Reading a nanobody interface, one substitution at a time

A phenylalanine on a helix is the only aromatic residue at this site on a DUF982 domain-containing protein from the Rhizobium/Agrobacterium group. The site also takes in a second helix and a strand near the N-terminus.

Target: MTNEVVDGRNAPRWLTPVWVRLNDGSPEAVHGPAEALEKLMFRWPPRRGRHYRSARTSCLAAVNRQMAQDLAREAFIRASLEAKLLD

Starting nanobody: QVQLQESGGGLVQAGGSLRLSCAASGRTSSIVAIGWYRQAPGKERELVATIVNNVVKMYADSVRGRFTIARDNAKNTVYLQMNSLNPEDTAVYYCNAITLLPGFTGPEDYWGQGTQVTVSS

Predicted complex (target, then binder):
Amino acid sequence: MTNEVVDGRNAPRWLTPVWVRLNDGSPEAVHGPAEALEKLMFRWPPRRGRHYRSARTSCLAAVNRQMAQDLAREAFIRASLEAKLLD
Amino acid sequence: QVQLQESGGGLVQAGGSLRLSCAASGRTSSIVAIGWYRQAPGKERELVATIVNNVVKMYADSVRGRFTIARDNAKNTVYLQMNSLNPEDTAVYYCNAITLLPGFTGPEDYWGQGTQVTVSS
Repeated sequence: MTNEVVDGRNAPRWLTPVWVRLNDGSPEAVHGPAEALEKLMFRWPPRRGRHYRSARTSCLAAVNRQMAQDLAREAFIRASLEAKLLD
Repeated sequence: QVQLQESGGGLVQAGGSLRLSCAASGRTSSIVAIGWYRQAPGKERELVATIVNNVVKMYADSVRGRFTIARDNAKNTVYLQMNSLNPEDTAVYYCNAITLLPGFTGPEDYWGQGTQVTVSS
């Protein structure tokens, strides 16, 4: 994880994490839109369809609380299914 | 709607440092992420560092601990401090901004023209 919190407030979190398996690794819990963006922007496989684009948009908005956390979580799940990463 | 002006590239010896600057103008209030990509000859463009909504900074593993991204909100400028440079950091570095308009009608990516960074042995 290469994330670094910039200001002193906690990044938004999801009540229930989304579990994904990237590459050949162990399952990883994603606890919020910032962690989701790290996966989407740095570690996502080439299978990047419309759900990937929607997840990127939704998580970008949700990091700054401009979108409901549940909506961003749902978008990330759909991208994970599209990319066959959901555990 | 957003213009990005890059500066600070150049030639430096291995072990040296450079600071890249990216000044954003135009509809800057819609920027939700701004950062740096690089593209070395024969390679795909890769994300190096980004700052998202001034909430979180993210770095590629290959530059973590050596590069630092920082934003000067008053000047709408983002800096990439690059320390301990090695020849594998040689690339064209591109500033990228992602905007999101009200209503979330889809992100738009904006790119600078690129600045060359060359690290000699």

All structures and binding effects here are computed, not measured, and may be mistaken. Numbering runs sequentially along each chain and follows no antibody scheme. Each step makes substitutions in the best nanobody so far, called the incumbent.

Problem 1. Binder Phe104 in CDR3 rests on the target's Ala61, Gln66 and Met67, while binder Asp109 forms a salt bridge with target Arg56. What do F104Q and D109V do together?

Solution. The variant scores far below the incumbent. It docks differently, with Gln104 grazing target Glu38 and Val109 meeting target Val6 and Val63. Losing both aromatic packing and a charge pair probably undermines the original pose.

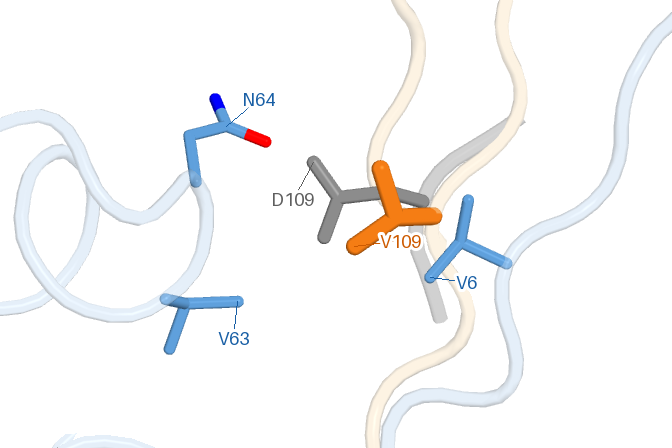
D109V near target Val6, Val63 and Asn64, with the designs overlaid, the old side chain gray, the new one orange and target residues blue. Throughout, dashed lines are the polar contacts of just the one model drawn; the text follows the consensus of the predictions, so the two can differ.

Problem 2. Met58 in the binder's CDR2 nestles among target Asn3, Ala34, Leu37, Glu38 and Phe42. How does M58Y fare?

Solution. The modelled interface deteriorates sharply, and no reliable pose emerges. A rigid ring may be too bulky for this pocket.

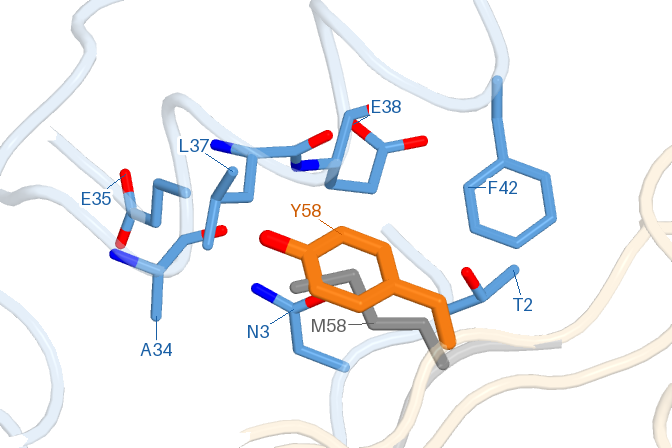
M58Y overlaid on the earlier pose, near target Ala34, Leu37, Glu38 and Phe42.

Problem 3. Binder Val56 in CDR2 lies against target Asn3 and Glu4. What follows from V56I?

Solution. The ranking is about unchanged, and the incumbent stays. Ile56 only brushes target Val5, Ala34 and Val63, and binder Val52 loses contact with Val63. The extra carbon appears tolerated but adds little.

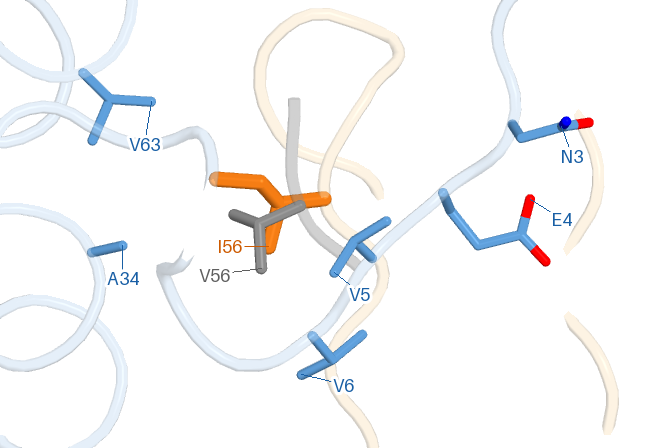
V56I with target Asn3, Glu4, Val5, Ala34 and Val63.

Problem 4. Ala33 in the binder's CDR1 just reaches target Leu60. What is the effect of A33P?

Solution. Predicted affinity decreases greatly. Pro33 makes no lasting contact and the pose shifts, separating binder Val32, Val55 and Ala60 from target Leu60, Val63 and Phe42, respectively. Proline probably distorts the supporting backbone.

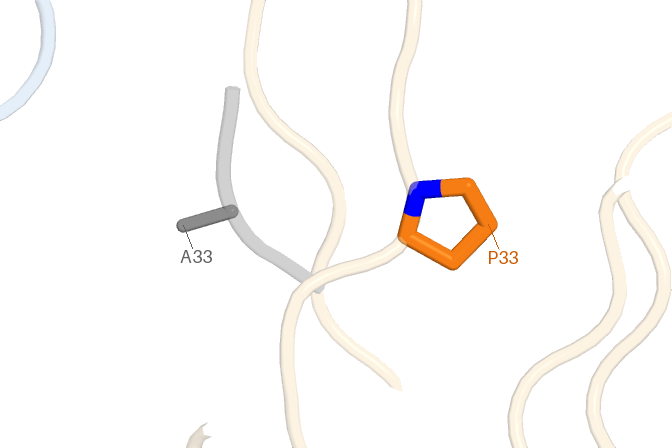
A33P with the designs overlaid and no target residue near enough to draw.

Problem 5. In CDR3, binder Ile98 touches target Leu60 and binder Asp109 pairs with target Arg56. How do I98F and D109I compare with the incumbent?

Solution. The pair ranks far lower, with no dependable pose. Crowding by the ring, loss of the salt bridge or both could be responsible.

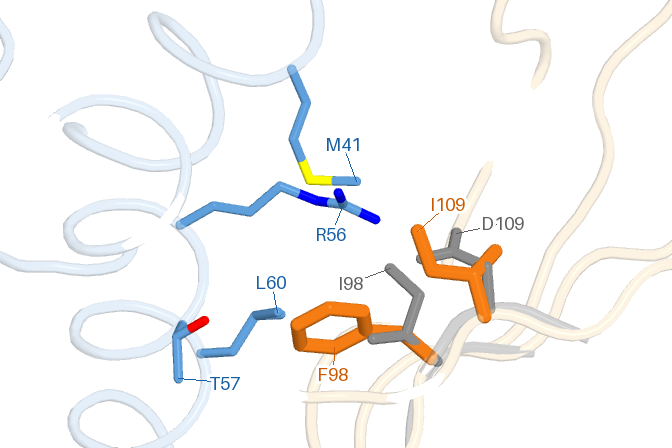
I98F and D109I overlaid on the earlier pose, near target Met41, Arg56, Thr57 and Leu60.

Problem 6. A33L replaces the binder alanine grazing target Leu60, and D109Q replaces the partner of target Arg56. What is the net result?

Solution. This design is predicted to bind worse. Leu33 settles against target Met41 and Leu60, but Gln109 finds no stable partner. The lost charge may outweigh the added packing, though neither substitution is tested alone.

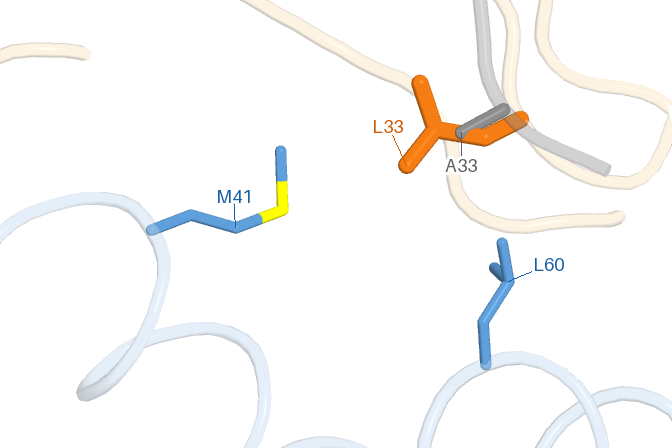
A33L beside target Met41 and Leu60.

Problem 7. Binder Asn53 in CDR2 hydrogen-bonds to the backbone of target Leu60 and touches target Asn64. Binder Phe104 covers target Ala61, Gln66 and Met67. Where do N53I and F104R leave the design?

Solution. It ranks lower. Ile53 merely skims Asn64, Arg104 has no persistent contact, and binder Val52 leaves target Val63. Either the missing hydrogen bond or the missing ring could explain the decline.

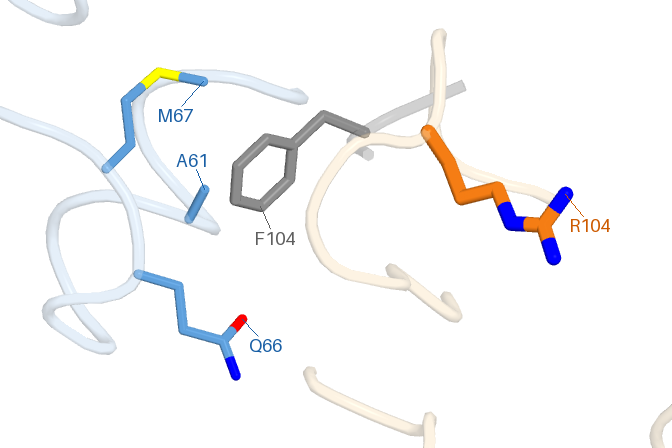
F104R with target Ala61, Gln66 and Met67.

Problem 8. Binder Val55 in CDR2 shares a backbone hydrogen bond with target Val6 and leans on target Val63. What does V55I do?

Solution. Predicted affinity stays about level, so the incumbent remains. Ile55 keeps the Val63 contact without the backbone bond. More hydrophobic bulk seems to offer no net benefit here.

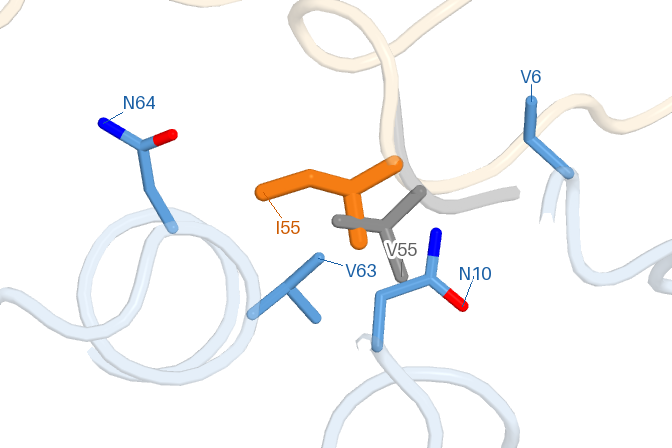
V55I near target Val6, Val63 and Asn64.

Problem 9. Binder Val32 in CDR1 sits on target Leu60, and binder Pro107 in CDR3 on target Thr57. What comes of V32L with P107D?

Solution. The modelled interface improves, and both substitutions enter the incumbent. Leu32 still touches Leu60. Asp107 forms salt bridges with target Arg53 and Arg56 and hydrogen bonds with Thr57, while binder Ile98 gains contact with Arg56. An acid plausibly suits this basic patch, although the step cannot apportion credit.

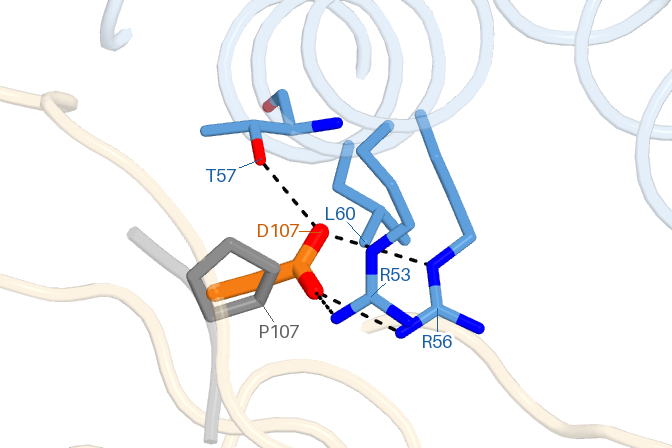
P107D among target Arg53, Arg56, Thr57 and Leu60.

Problem 10. Binder Thr50 in CDR2 presses against target Met41. How does T50S rank?

Solution. It ranks far lower. Ser50 meets target Phe42 instead, the pose moves, and binder Phe104 leaves target Ala61, Gln66 and Met67. Threonine's methyl group may help seat the nanobody.

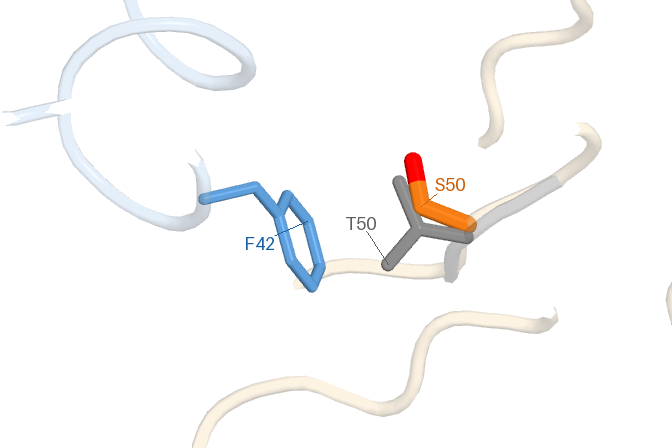
T50S near target Phe42, with the designs overlaid.

Problem 11. What happens when T50K replaces the same threonine against target Met41?

Solution. The variant scores well below the incumbent, a large loss. Lys50 retains Met41, but binder Asp107 loses target Arg53 and binder Ile98 loses target Arg56. Taken with serine, this suggests a close fit to threonine's compact, branched shape.

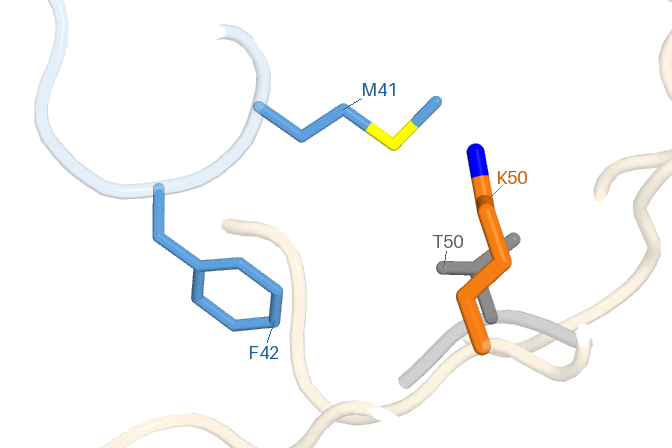
T50K beside target Met41 and Phe42.

Problem 12. In the current incumbent, binder Val55 only lightly contacts target Val5, Val6, Asp7 and Val63. What does V55T bring?

Solution. Predicted affinity increases, and Thr55 is kept. It brushes target Val6, Asp7 and Gly8, while the backbone of binder Leu32 gains a hydrogen bond to target Asn64. A hydroxyl may suit this loosely packed edge, but the local contacts do not clearly explain the gain.

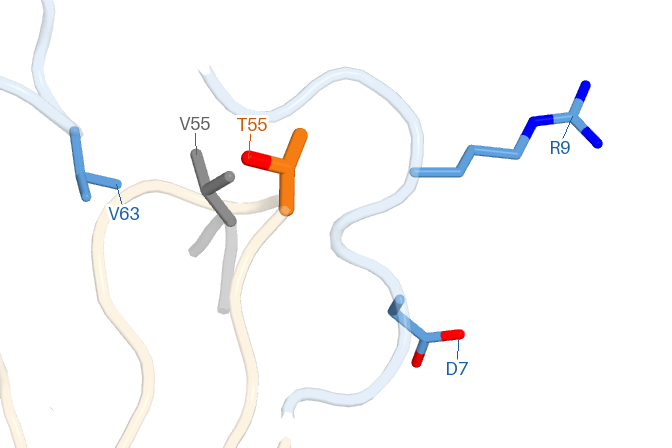
V55T near target Asp7, Arg9 and Val63.

Problem 13. Binder Asp107 engages target Arg53, Arg56 and Thr57. How does D107V fare?

Solution. The design scores below the incumbent. Val107 keeps only the packing against Thr57, and binder Ile98 again loses Arg56. This single substitution supports the idea that aspartate's charge and hydrogen bonds matter.

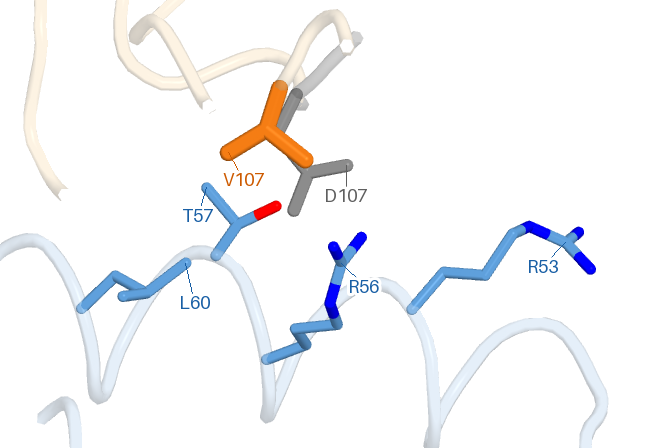
D107V with target Arg53, Arg56 and Thr57.

Problem 14. Binder Met58 now contacts target Val5, Leu37, Glu38 and Phe42. What is the outcome of M58L?

Solution. The variant is predicted to bind better and becomes the incumbent. Leu58 keeps Val5, Leu37 and Phe42 but releases Glu38. Binder Val56 gains contact with target Asp7, and binder Arg64 hydrogen-bonds to target Thr2. Compact leucine probably fills the hydrophobic pocket while letting the neighboring chain settle.

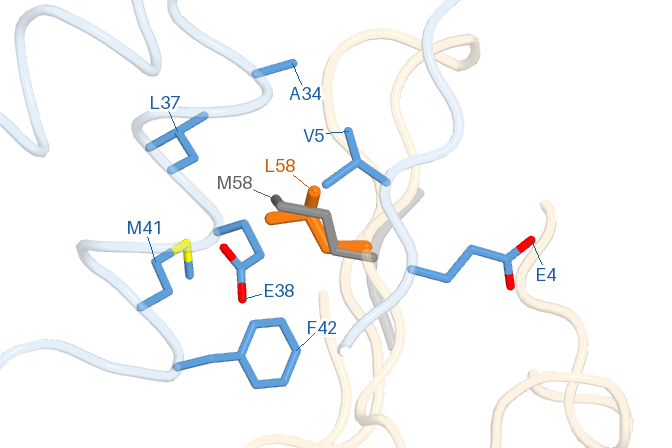
M58L amid target Val5, Leu37, Glu38 and Phe42.

Problem 15. Binder Val56 now lies against target Asp7, Ala34 and Val63. How does the interface respond to V56Q?

Solution. The modelled interface deteriorates severely. Gln56 retains only Ala34. Some contacts appear elsewhere, but binder Lys57 loses its backbone bond with target Val6, Leu58 leaves target Val5, and Leu32 loses its bond to target Asn64. Since isoleucine was tolerated earlier, a branched nonpolar residue probably helps hold the strand pairing.

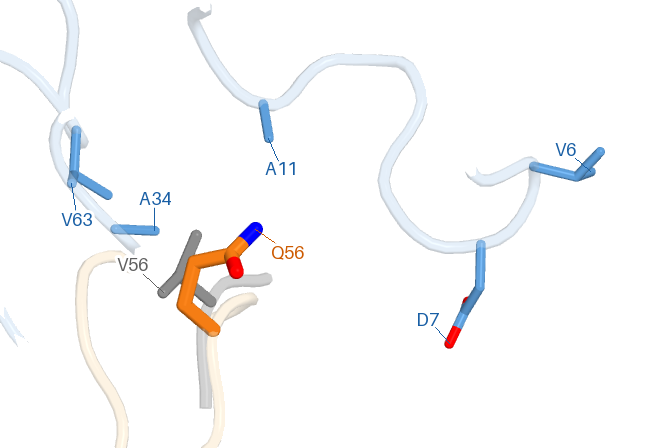
V56Q with target Val6, Asp7, Ala34 and Val63.

Problem 16. Binder Leu58 touches target Val5, Leu37 and Phe42. Its neighbor Tyr59 pairs its backbone with target Glu4 and rests on Glu4 and Val6. What do L58F and Y59R do?

Solution. Predicted affinity decreases steeply. Phe58 adds target Ala34 and Glu38, and Arg59 gains a salt bridge with Glu4 while leaving Val6. However, binder Asp61 and Arg64 lose their hydrogen bonds to target Thr2, and binder Val56 leaves target Asp7. A ring at 58 may again crowd the pocket, though Y59R could share the cost.

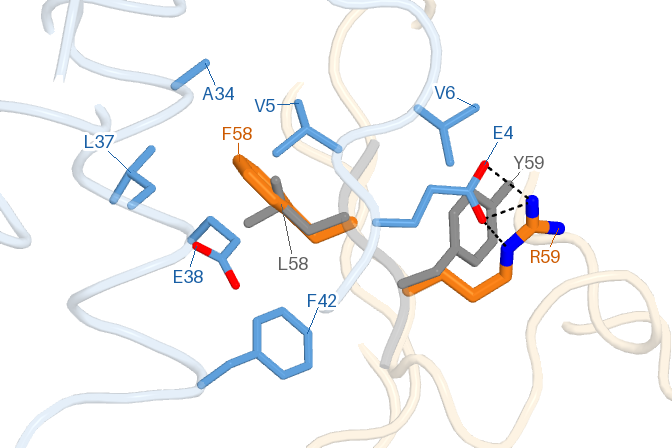
L58F and Y59R near target Glu4, Val5, Val6, Leu37 and Phe42.

Problem 17. Binder Leu32 rests on target Leu60, its backbone bonded to target Asn64. Where does L32Q rank?

Solution. It ranks lower. Gln32 trades those contacts for a hydrogen bond to target Gln66. Binder Leu100 gains packing along that helix, but binder Tyr59 loses its backbone bond with target Glu4, and other contacts near the target's N-terminus lapse. Leu60 appears to prefer a nonpolar neighbor.

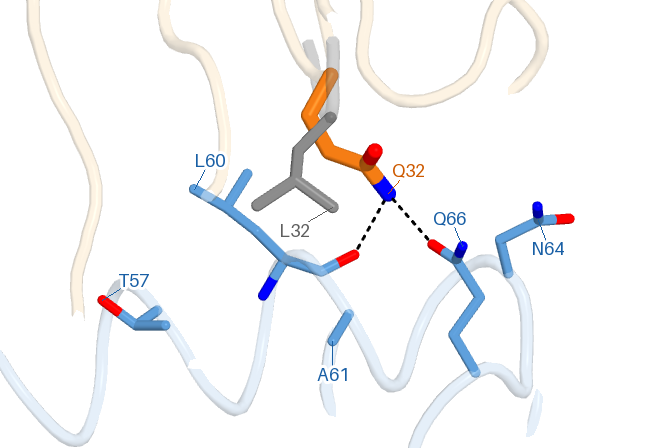
L32Q near target Leu60, Asn64 and Gln66.

The best design comes from step 14 and carries V32L, V55T, M58L and P107D. It ranks far higher than the start, with a confidently predicted interface.

Final nanobody: QVQLQESGGGLVQAGGSLRLSCAASGRTSSILAIGWYRQAPGKERELVATIVNNTVKLYADSVRGRFTIARDNAKNTVYLQMNSLNPEDTAVYYCNAITLLPGFTGDEDYWGQGTQVTVSS

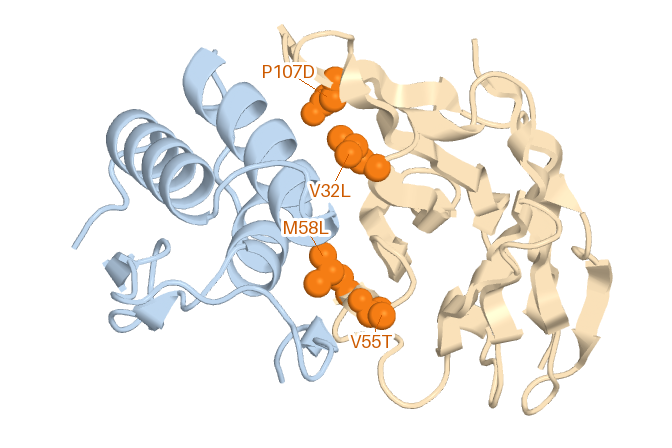
The final complex, with the target pale blue, the binder pale orange and the changed side chains as orange spheres.

The predictions favor a binder that pairs its CDR2 backbone with target Glu4 and Val6, supported by a branched nonpolar residue at binder position 56. They favor leucine at 58 against target Val5, Leu37 and Phe42, threonine at 50 against target Met41, and threonine at the loosely packed position 55. Along the other helix, they favor a nonpolar residue at binder 32 over target Leu60 and aspartate at 107 facing target Arg53, Arg56 and Thr57. Binder Asp109 and Phe104 also look worth keeping, although neither is changed alone.

The predictions argue against rings at binder 58, proline at 33, serine or lysine at 50, glutamine at 32 or 56, and removal of the CDR3 acids. Extra local contacts seem to count for little when they unsettle the rest of the interface.